# A helical minibinder for a Prevotella single-stranded DNA-binding protein

The target is a single-stranded DNA-binding protein from an unclassified Prevotella: MELSDYFGSIDLTKLGQIIRLHPELVKTVNMKDGTQHKFLNVDINAKQQADQYGNVAYLKVACKKAEQKQGLNYYLCDLRLSQNQQQAASQPPQQAQAPASTSDDLPF

The starting binder has 85 residues: PSEEELERLIRAAARAARSPAQARRIGRRFYRYLFEDLGMSEEEIDDALLALLEEIAHLGVMPHREADIMYEAVVEEEEEARRRN

Here is the predicted structure of the unmutated complex.
Amino acid sequence: MELSDYFGSIDLTKLGQIIRLHPELVKTVNMKDGTQHKFLNVDINAKQQADQYGNVAYLKVACKKAEQKQGLNYYLCDLRLSQNQQQAASQPPQQAQAPASTSDDLPF
Amino acid sequence: PSEEELERLIRAAARAARSPAQARRIGRRFYRYLFEDLGMSEEEIDDALLALLEEIAHLGVMPHREADIMYEAVVEEEEEARRRN
């Protein structure tokens, strides 16, 4: 991922659901001053191309495939380049797709 | 189907979705195919459908938030259709 500033808004309702349904992902650390802190590992992954709102990456809770809960979605939010990057984001056409599969490639 | 075969099918289906409306239609067809033709369990289909819609969002067709909403809607619609039969 290119060095840049990114912006997004974490869905706290979704985060709460993930913590409730998969509490093993939360790491609790007790500090020397007597306070307790809870940490949750996250990944930021680049999208193959920007969507119609300019999102170029996404933030998710880090979880190994083998440890994922059935049906639980670990995505937290989409990320776009900061306002300083808006001019560059407005230039690339979103329509530059890889060779599209035709309906003949799908059995349904 | 093997995990590798399913992953290939997911990527092919995702590339066919060029808009959120197409993604919804493909998602419903995908669900029905896995259930009716491949005989997969609903749990397996739910996971596969989530992976499909996540791949569609990864390709830039729609934000992740819209894919999450669509996943829940497609699952509910298909489960309701099955209860009628």

The site has two main parts. Binder helices 3 and 4 meet the target's folded body, around its Lys47 to Tyr53 loop and its stretch from Gln70 to Asp78. Helices 1 and 2 hold the end of the target's tail, Pro107 and Phe108.

All structures and effects here are computational: a prediction, not an assay, decides each outcome. Every trial makes substitutions in the best binder so far, called the parent, and is compared with it.

## The target's Gln48 loop and tail

Trial 1 changes Leu9 to Ile, His58 to Asn and Ala73 to Gly. Leu9 rests on the target's Pro107 and Phe108, His58 lies against its Lys47 and Gln48 with a backbone hydrogen bond to the latter, and Ala73 has no stable contact.

The variant is predicted to strengthen binding greatly and becomes the parent. Ile9 keeps the tail contacts and Gly73 makes none. Asn58 pairs its backbone with target Gln48 and Gln49 and adds another hydrogen bond to the Gln48 backbone. A compact polar residue may suit this exposed main chain, though the three substitutions cannot be credited separately.

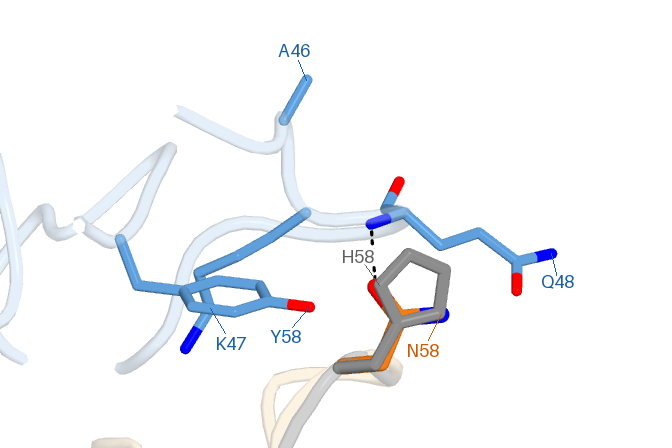
His58 to Asn, with the old side chain gray, the new one orange, and target Ala46, Lys47, Gln48 and Tyr58 blue. Throughout, dashed lines are the polar contacts of just the one model drawn; only those that persist from model to model count as bonds in the text.

Trial 2 changes Ala16 to Gln, Glu43 to Thr and Leu59 to Gln. On the target, these residues respectively graze Leu106, lean on Gln70 and lean on Gln48.

Predicted binding is essentially unchanged, so the parent stays. Gln16 hydrogen-bonds to the backbone of target Asp104, Thr43 bonds to target Gln70, and Gln59 only brushes the loop. The added bonds may merely offset lost packing.

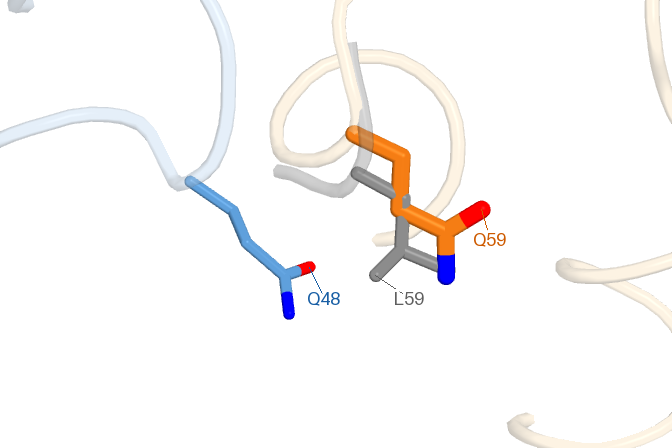
Leu59 to Gln, beside target Gln48.

Trial 3 changes Ile26 to Val, Leu50 to Pro and Glu66 to Asp. Ile26 contacts the target's Phe108, Leu50 covers its Asn73, and Glu66 skims its Tyr53.

This combination comes out far behind in the prediction and is dropped. Val26 meets target Leu106 instead, while Pro50 and Asp66 have no lasting partners. Proline lacks the backbone NH that a helix needs, so a disturbed helix 3 is a plausible, unproven cause.

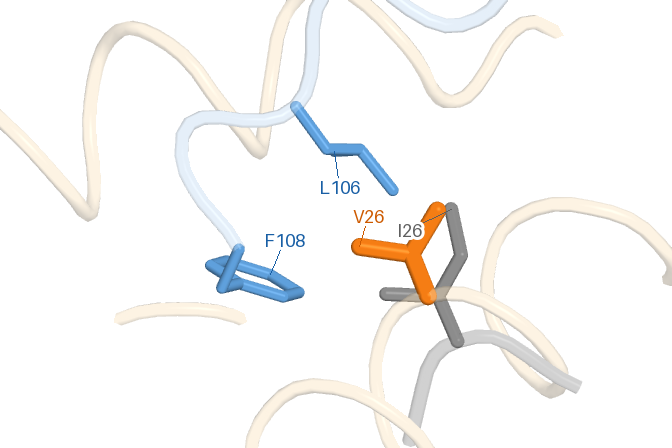
Ile26 to Val, with target Leu106 and Phe108.

## Helix 4 and its neighbors

Trial 4 changes only Arg65 to His. The arginine lies against target Tyr75 and hydrogen-bonds through its backbone to target Asp78.

The substitution is predicted to destabilize the complex severely, and the parent is kept. His65 retains both contacts and adds hydrogen bonds, but binder Asp68 loses its salt bridge to target Lys14, and binder Leu59 and His64 lose packing on the Gln48 loop. Perhaps the shorter, mostly neutral ring shifts how helix 4 sits. Extra local bonds need not improve the whole interface.

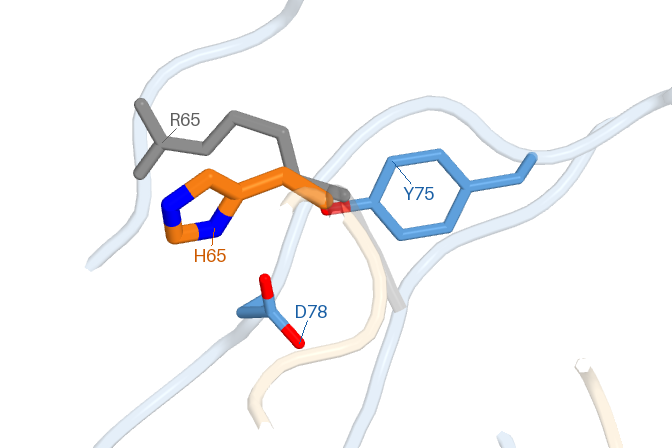
Arg65 to His, with target Tyr75 and Asp78.

Trial 5 tests Glu66 to Asp alone, at a position that just reaches target Tyr53.

It comes out ahead in the prediction and is carried forward. Asp66 makes no stable target contact, so the contacts do not explain the gain. The result does suggest that the loss in trial 3 came from Val26, Pro50 or both.

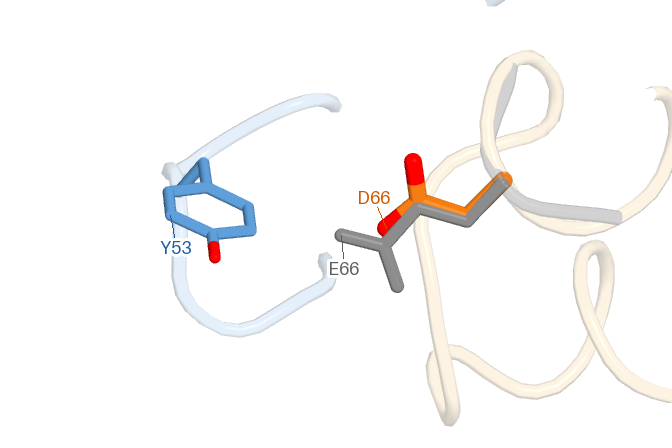
Glu66 to Asp, near target Tyr53.

Trial 6 changes Glu7 to Gln, Phe30 to Val and Asp68 to Phe. Glu7 grazes target Lys65, and Phe30 sits against target Phe108. Asp68 forms a salt bridge with the target's Lys14, hydrogen-bonds to its Asn73, and nestles against Asn73 and Tyr75.

The variant is predicted to weaken binding sharply and is discarded. Gln7 has no partner, and Val30 still reaches Phe108, though the tail contacts rearrange. Phe68 keeps the packing but cannot make either polar bond. Those lost bonds and the smaller residue at 30 are both likely contributors.

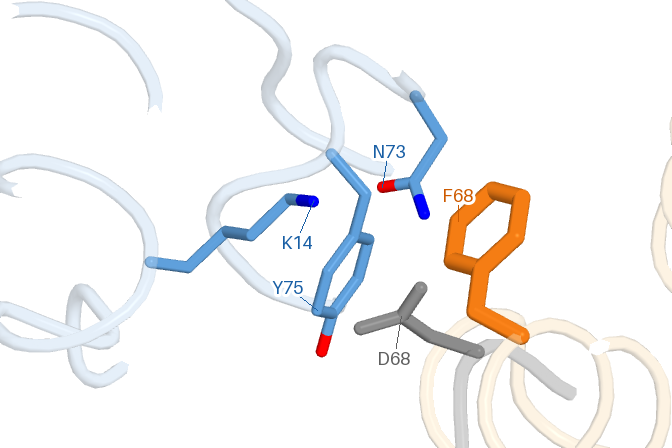
Asp68 to Phe, with target Lys14, Asn73 and Tyr75.

## Helix 3 and the edges of the site

Trial 7 changes Glu43 to Asp, Ala51 to Asp and Leu59 to Gln. Glu43 rests on target Gln70, Ala51 has no stable contact, and Leu59 lies on target Gln48.

Together they are predicted to stabilize the complex, giving a new parent. Asp43 adds a backbone hydrogen bond to Gln70, while Gln59 again only brushes the loop. Binder Asp51 forms a salt bridge with target Lys65, and nearby binder Glu54 now engages target Tyr58 and Lys60. Matching an acidic helix face to these lysines is an appealing explanation, although no substitution is isolated.

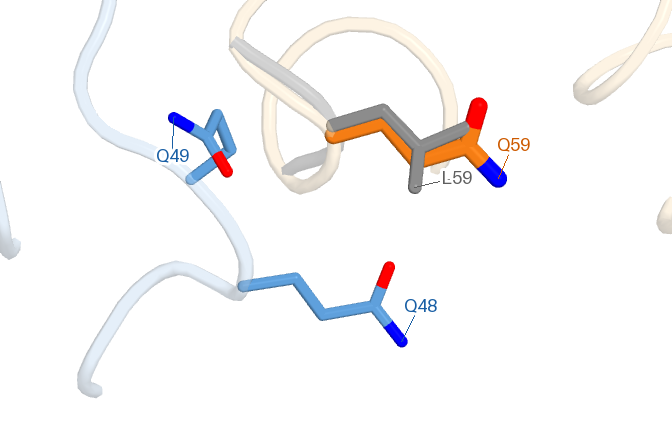
Leu59 to Gln, with target Gln48 and Gln49.

Trial 8 changes Arg18 to Lys, Phe30 to Met and Arg65 to His. Arg18 skims target Ala96, Phe30 contacts target Phe108, and Arg65 holds target Tyr75 and Asp78.

The trio falls behind in the prediction and is not kept. Lys18 meets target Pro99, while Met30 and His65 keep their predecessors' partners, so the contacts reveal little. His65 is the leading suspect, given its effect alone in trial 4.

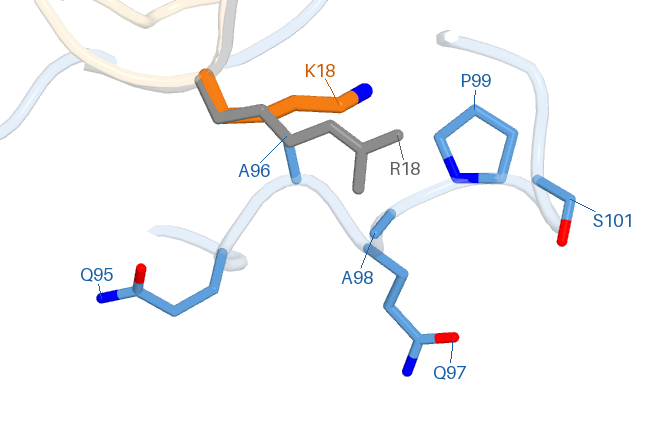
Arg18 to Lys, beside target residues Gln95 through Pro99 and Ser101.

Trial 9 changes Ala81 to Glu, late in helix 4, where the alanine has no regular target partner.

The prediction hardly moves, and the parent remains. Glu81 has no partner either, as expected for a position away from the interface.

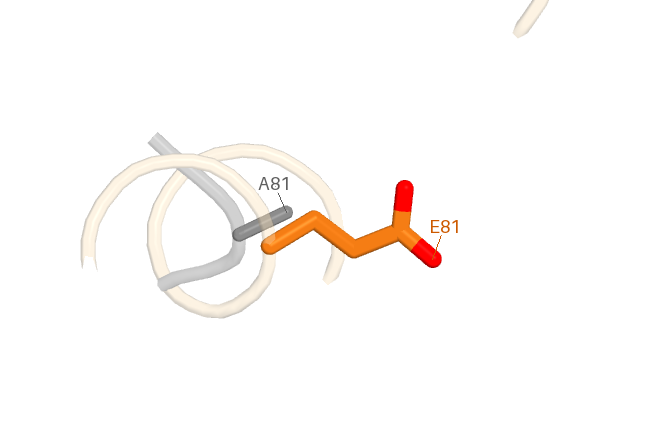
Ala81 to Glu, with no target residue close enough to draw.

Trial 10 tests Arg18 to Lys by itself, replacing a loop residue in glancing contact with target Ala96.

Predicted binding stays about level, and the substitution is not adopted. Lys18 lies against target Gln97 and Ala98. Its partners differ from those in trial 8, suggesting a loose encounter with a flexible tail. That earlier loss therefore more likely belongs to Met30 or His65.

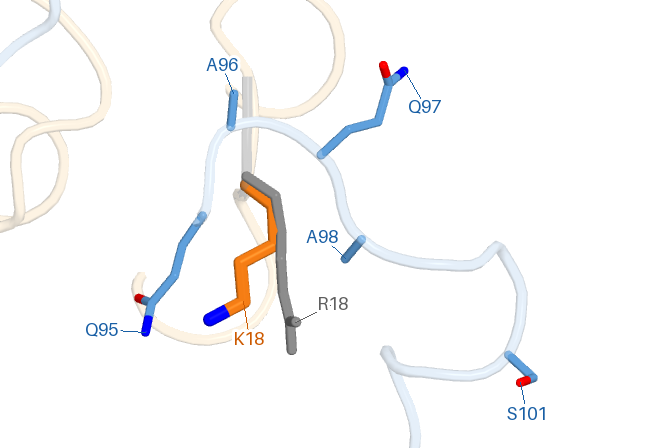
Arg18 to Lys, with target residues Gln95 through Ala98 and Ser101.

## The Phe108 pocket and the start of helix 4

Trial 11 changes Ala13 to Glu. The alanine, in helix 1, lightly touches target Leu106 and Phe108.

A large weakening of binding is predicted, so Ala13 stays. Glu13 finds no partner, and binder Arg29 and Phe30 both lose hold of Phe108. A larger, charged side chain probably spoils this hydrophobic pocket and may repel the target's terminal carboxylate.

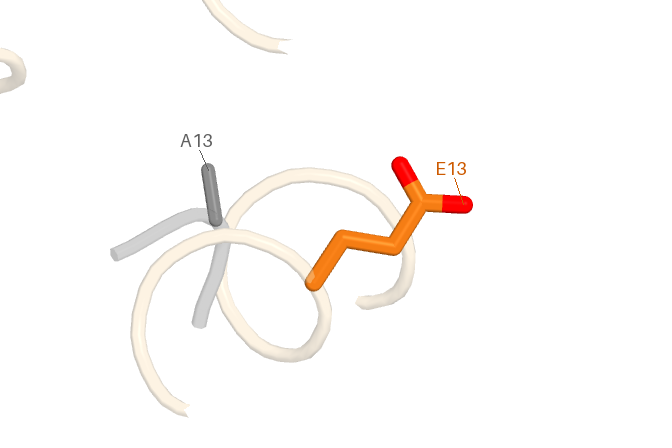
Ala13 to Glu, with the old binder laid onto the new pose and no target residue close enough to draw.

Trial 12 changes Asp66 to Phe, at a position with no stable target contact in the parent.

The variant comes out far behind in the prediction and is set aside. No reliable pose emerges, so new contacts cannot be read. Across Asp, Glu and Phe, the smallest does best, which may reflect limited room or an effect on the start of helix 4.

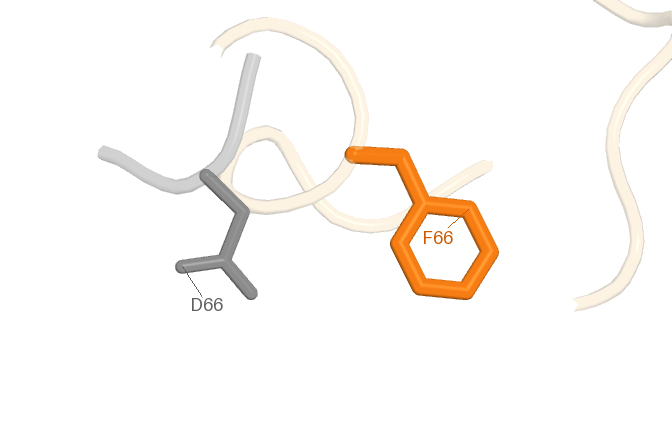
Asp66 to Phe, with the variant laid onto the parent's pose and no target residue close enough to draw.

## Along helix 3 and into the following loop

Trial 13 changes Asp46 to Asn, Asp47 to Thr and Glu55 to Asn. Asp46 grazes target Gln70, and Glu55 grazes target Gln48. Asp47 rests on Gln70 and hydrogen-bonds to the backbone of target Gly71.

These substitutions are predicted to destabilize the complex strongly and are dropped. Asn46 settles against Gln70, but Thr47 and Asn55 have no partners, and binder Asp43 lets go of Gln70. Losing the Gly71 bond may loosen this end of the helix, though removing three negative charges could also matter.

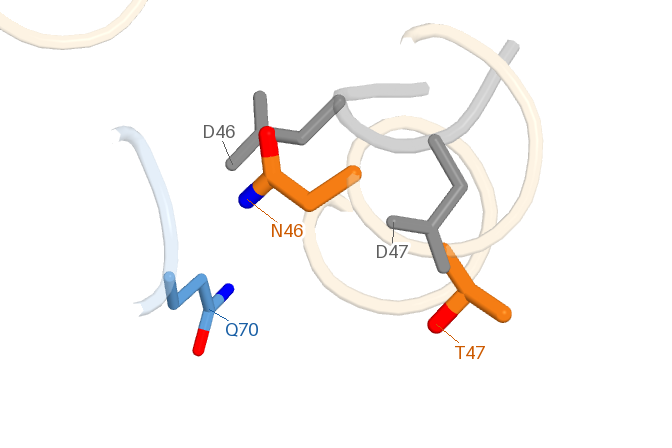
Asp47 to Thr and Asp46 to Asn, near target Gln70, with the old binder laid onto the new pose.

Trial 14 changes Ala57 to Arg. The alanine's backbone hydrogen-bonds to target Lys47.

Binding is predicted to weaken drastically, and the parent stands. The variant's placement is too uncertain to assign contacts. A long, positive side chain probably fits poorly where the backbone must closely approach a lysine.

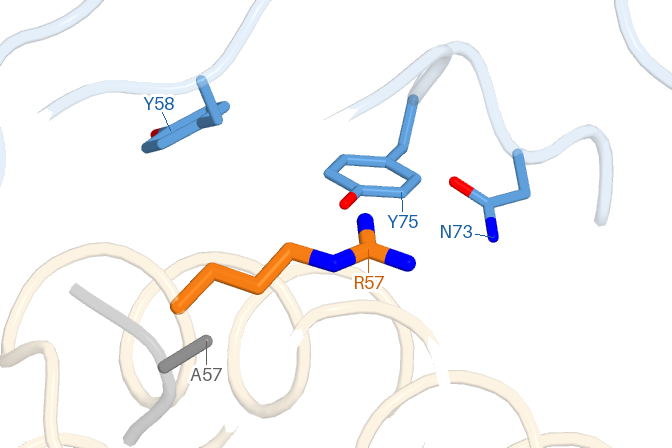
Ala57 to Arg, with target Tyr58, Asn73 and Tyr75.

Trial 15 changes Glu54 to Ser. The glutamate hydrogen-bonds to target Tyr58 and forms a salt bridge with target Lys60.

Serine comes out behind in the prediction, so Glu54 is retained. Ser54 makes neither contact, and binder Asp43 loses its backbone bond to target Gln70. The position appears to need both glutamate's reach and its charge.

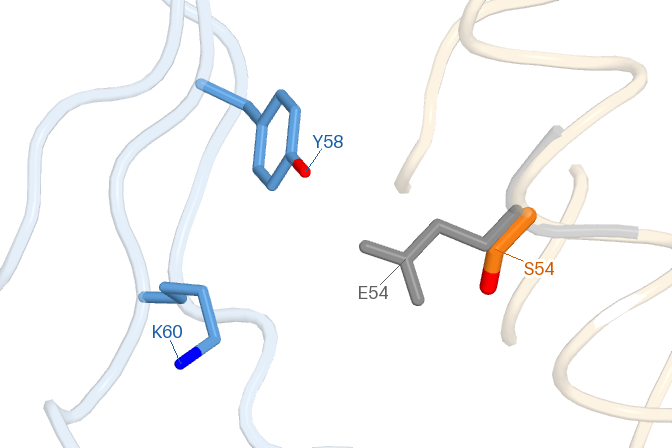
Glu54 to Ser, with target Tyr58 and Lys60.

Trial 16 changes Leu50 to Gln, Gly60 to Leu and His64 to Glu. Leu50 covers target Asn73, and Gly60 skims the target loop from Gln49 to Gln52. His64 sits among the target's Lys47, Tyr58 and Tyr75, with a backbone bond to its Asp78.

The set is predicted to destabilize the complex greatly and is rejected. No dependable pose results. Lost leucine packing, a crowded turn, or an acid replacing a ring near Asp78 could each be responsible.

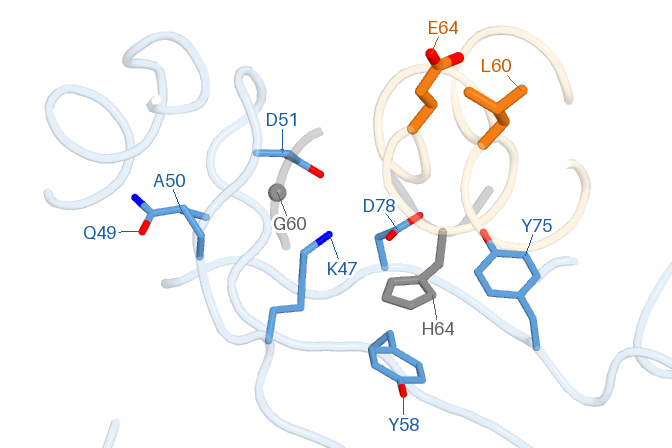
His64 to Glu and Gly60 to Leu, laid onto the parent's pose, with target residues including Lys47, Gln49, Tyr58, Tyr75 and Asp78.

## The whole interface

The best design is the one from trial 7: PSEEELERIIRAAARAARSPAQARRIGRRFYRYLFEDLGMSEDEIDDALLDLLEEIANQGVMPHRDADIMYEGVVEEEEEARRRN

It carries Ile9, Asp43, Asp51, Asn58, Gln59, Asp66 and Gly73. It comes out far ahead of the start in the prediction, with a confidently modelled interface.

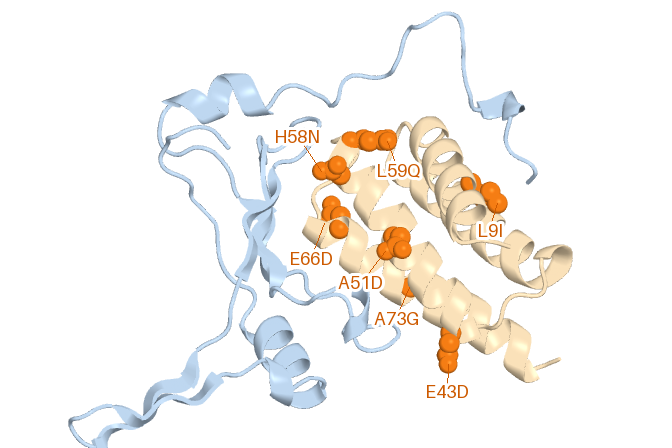
The final complex, with the target pale blue, the binder pale orange, and side chains that differ from the start as orange spheres.

Against the target's folded body, the predictions favor an acidic helix 3. Binder Asp43 and Asp47 meet the target's Gln70 and Gly71, binder Asp51 and Glu54 pair with its Lys65 and Lys60, and binder Leu50 covers its Asn73. A small Ala57 and a polar Asn58 bring the binder backbone up to the target's Lys47 to Gln49 stretch. In helix 4, the favored set is the His64 ring, the long Arg65, a short acid at 66, and Asp68 facing target Lys14 and Asn73.

For the target's Phe108, the predictions favor a hydrophobic pocket with binder Phe30 and Tyr33, a hydrogen bond from Arg29, and a small residue at 13. The clearest substitutions to avoid are Glu at 13, Arg at 57, Ser at 54, His at 65 and Phe at 66. Support for keeping positions 26, 30, 47, 50, 60, 64 and 68 is less direct, since they change only in combination.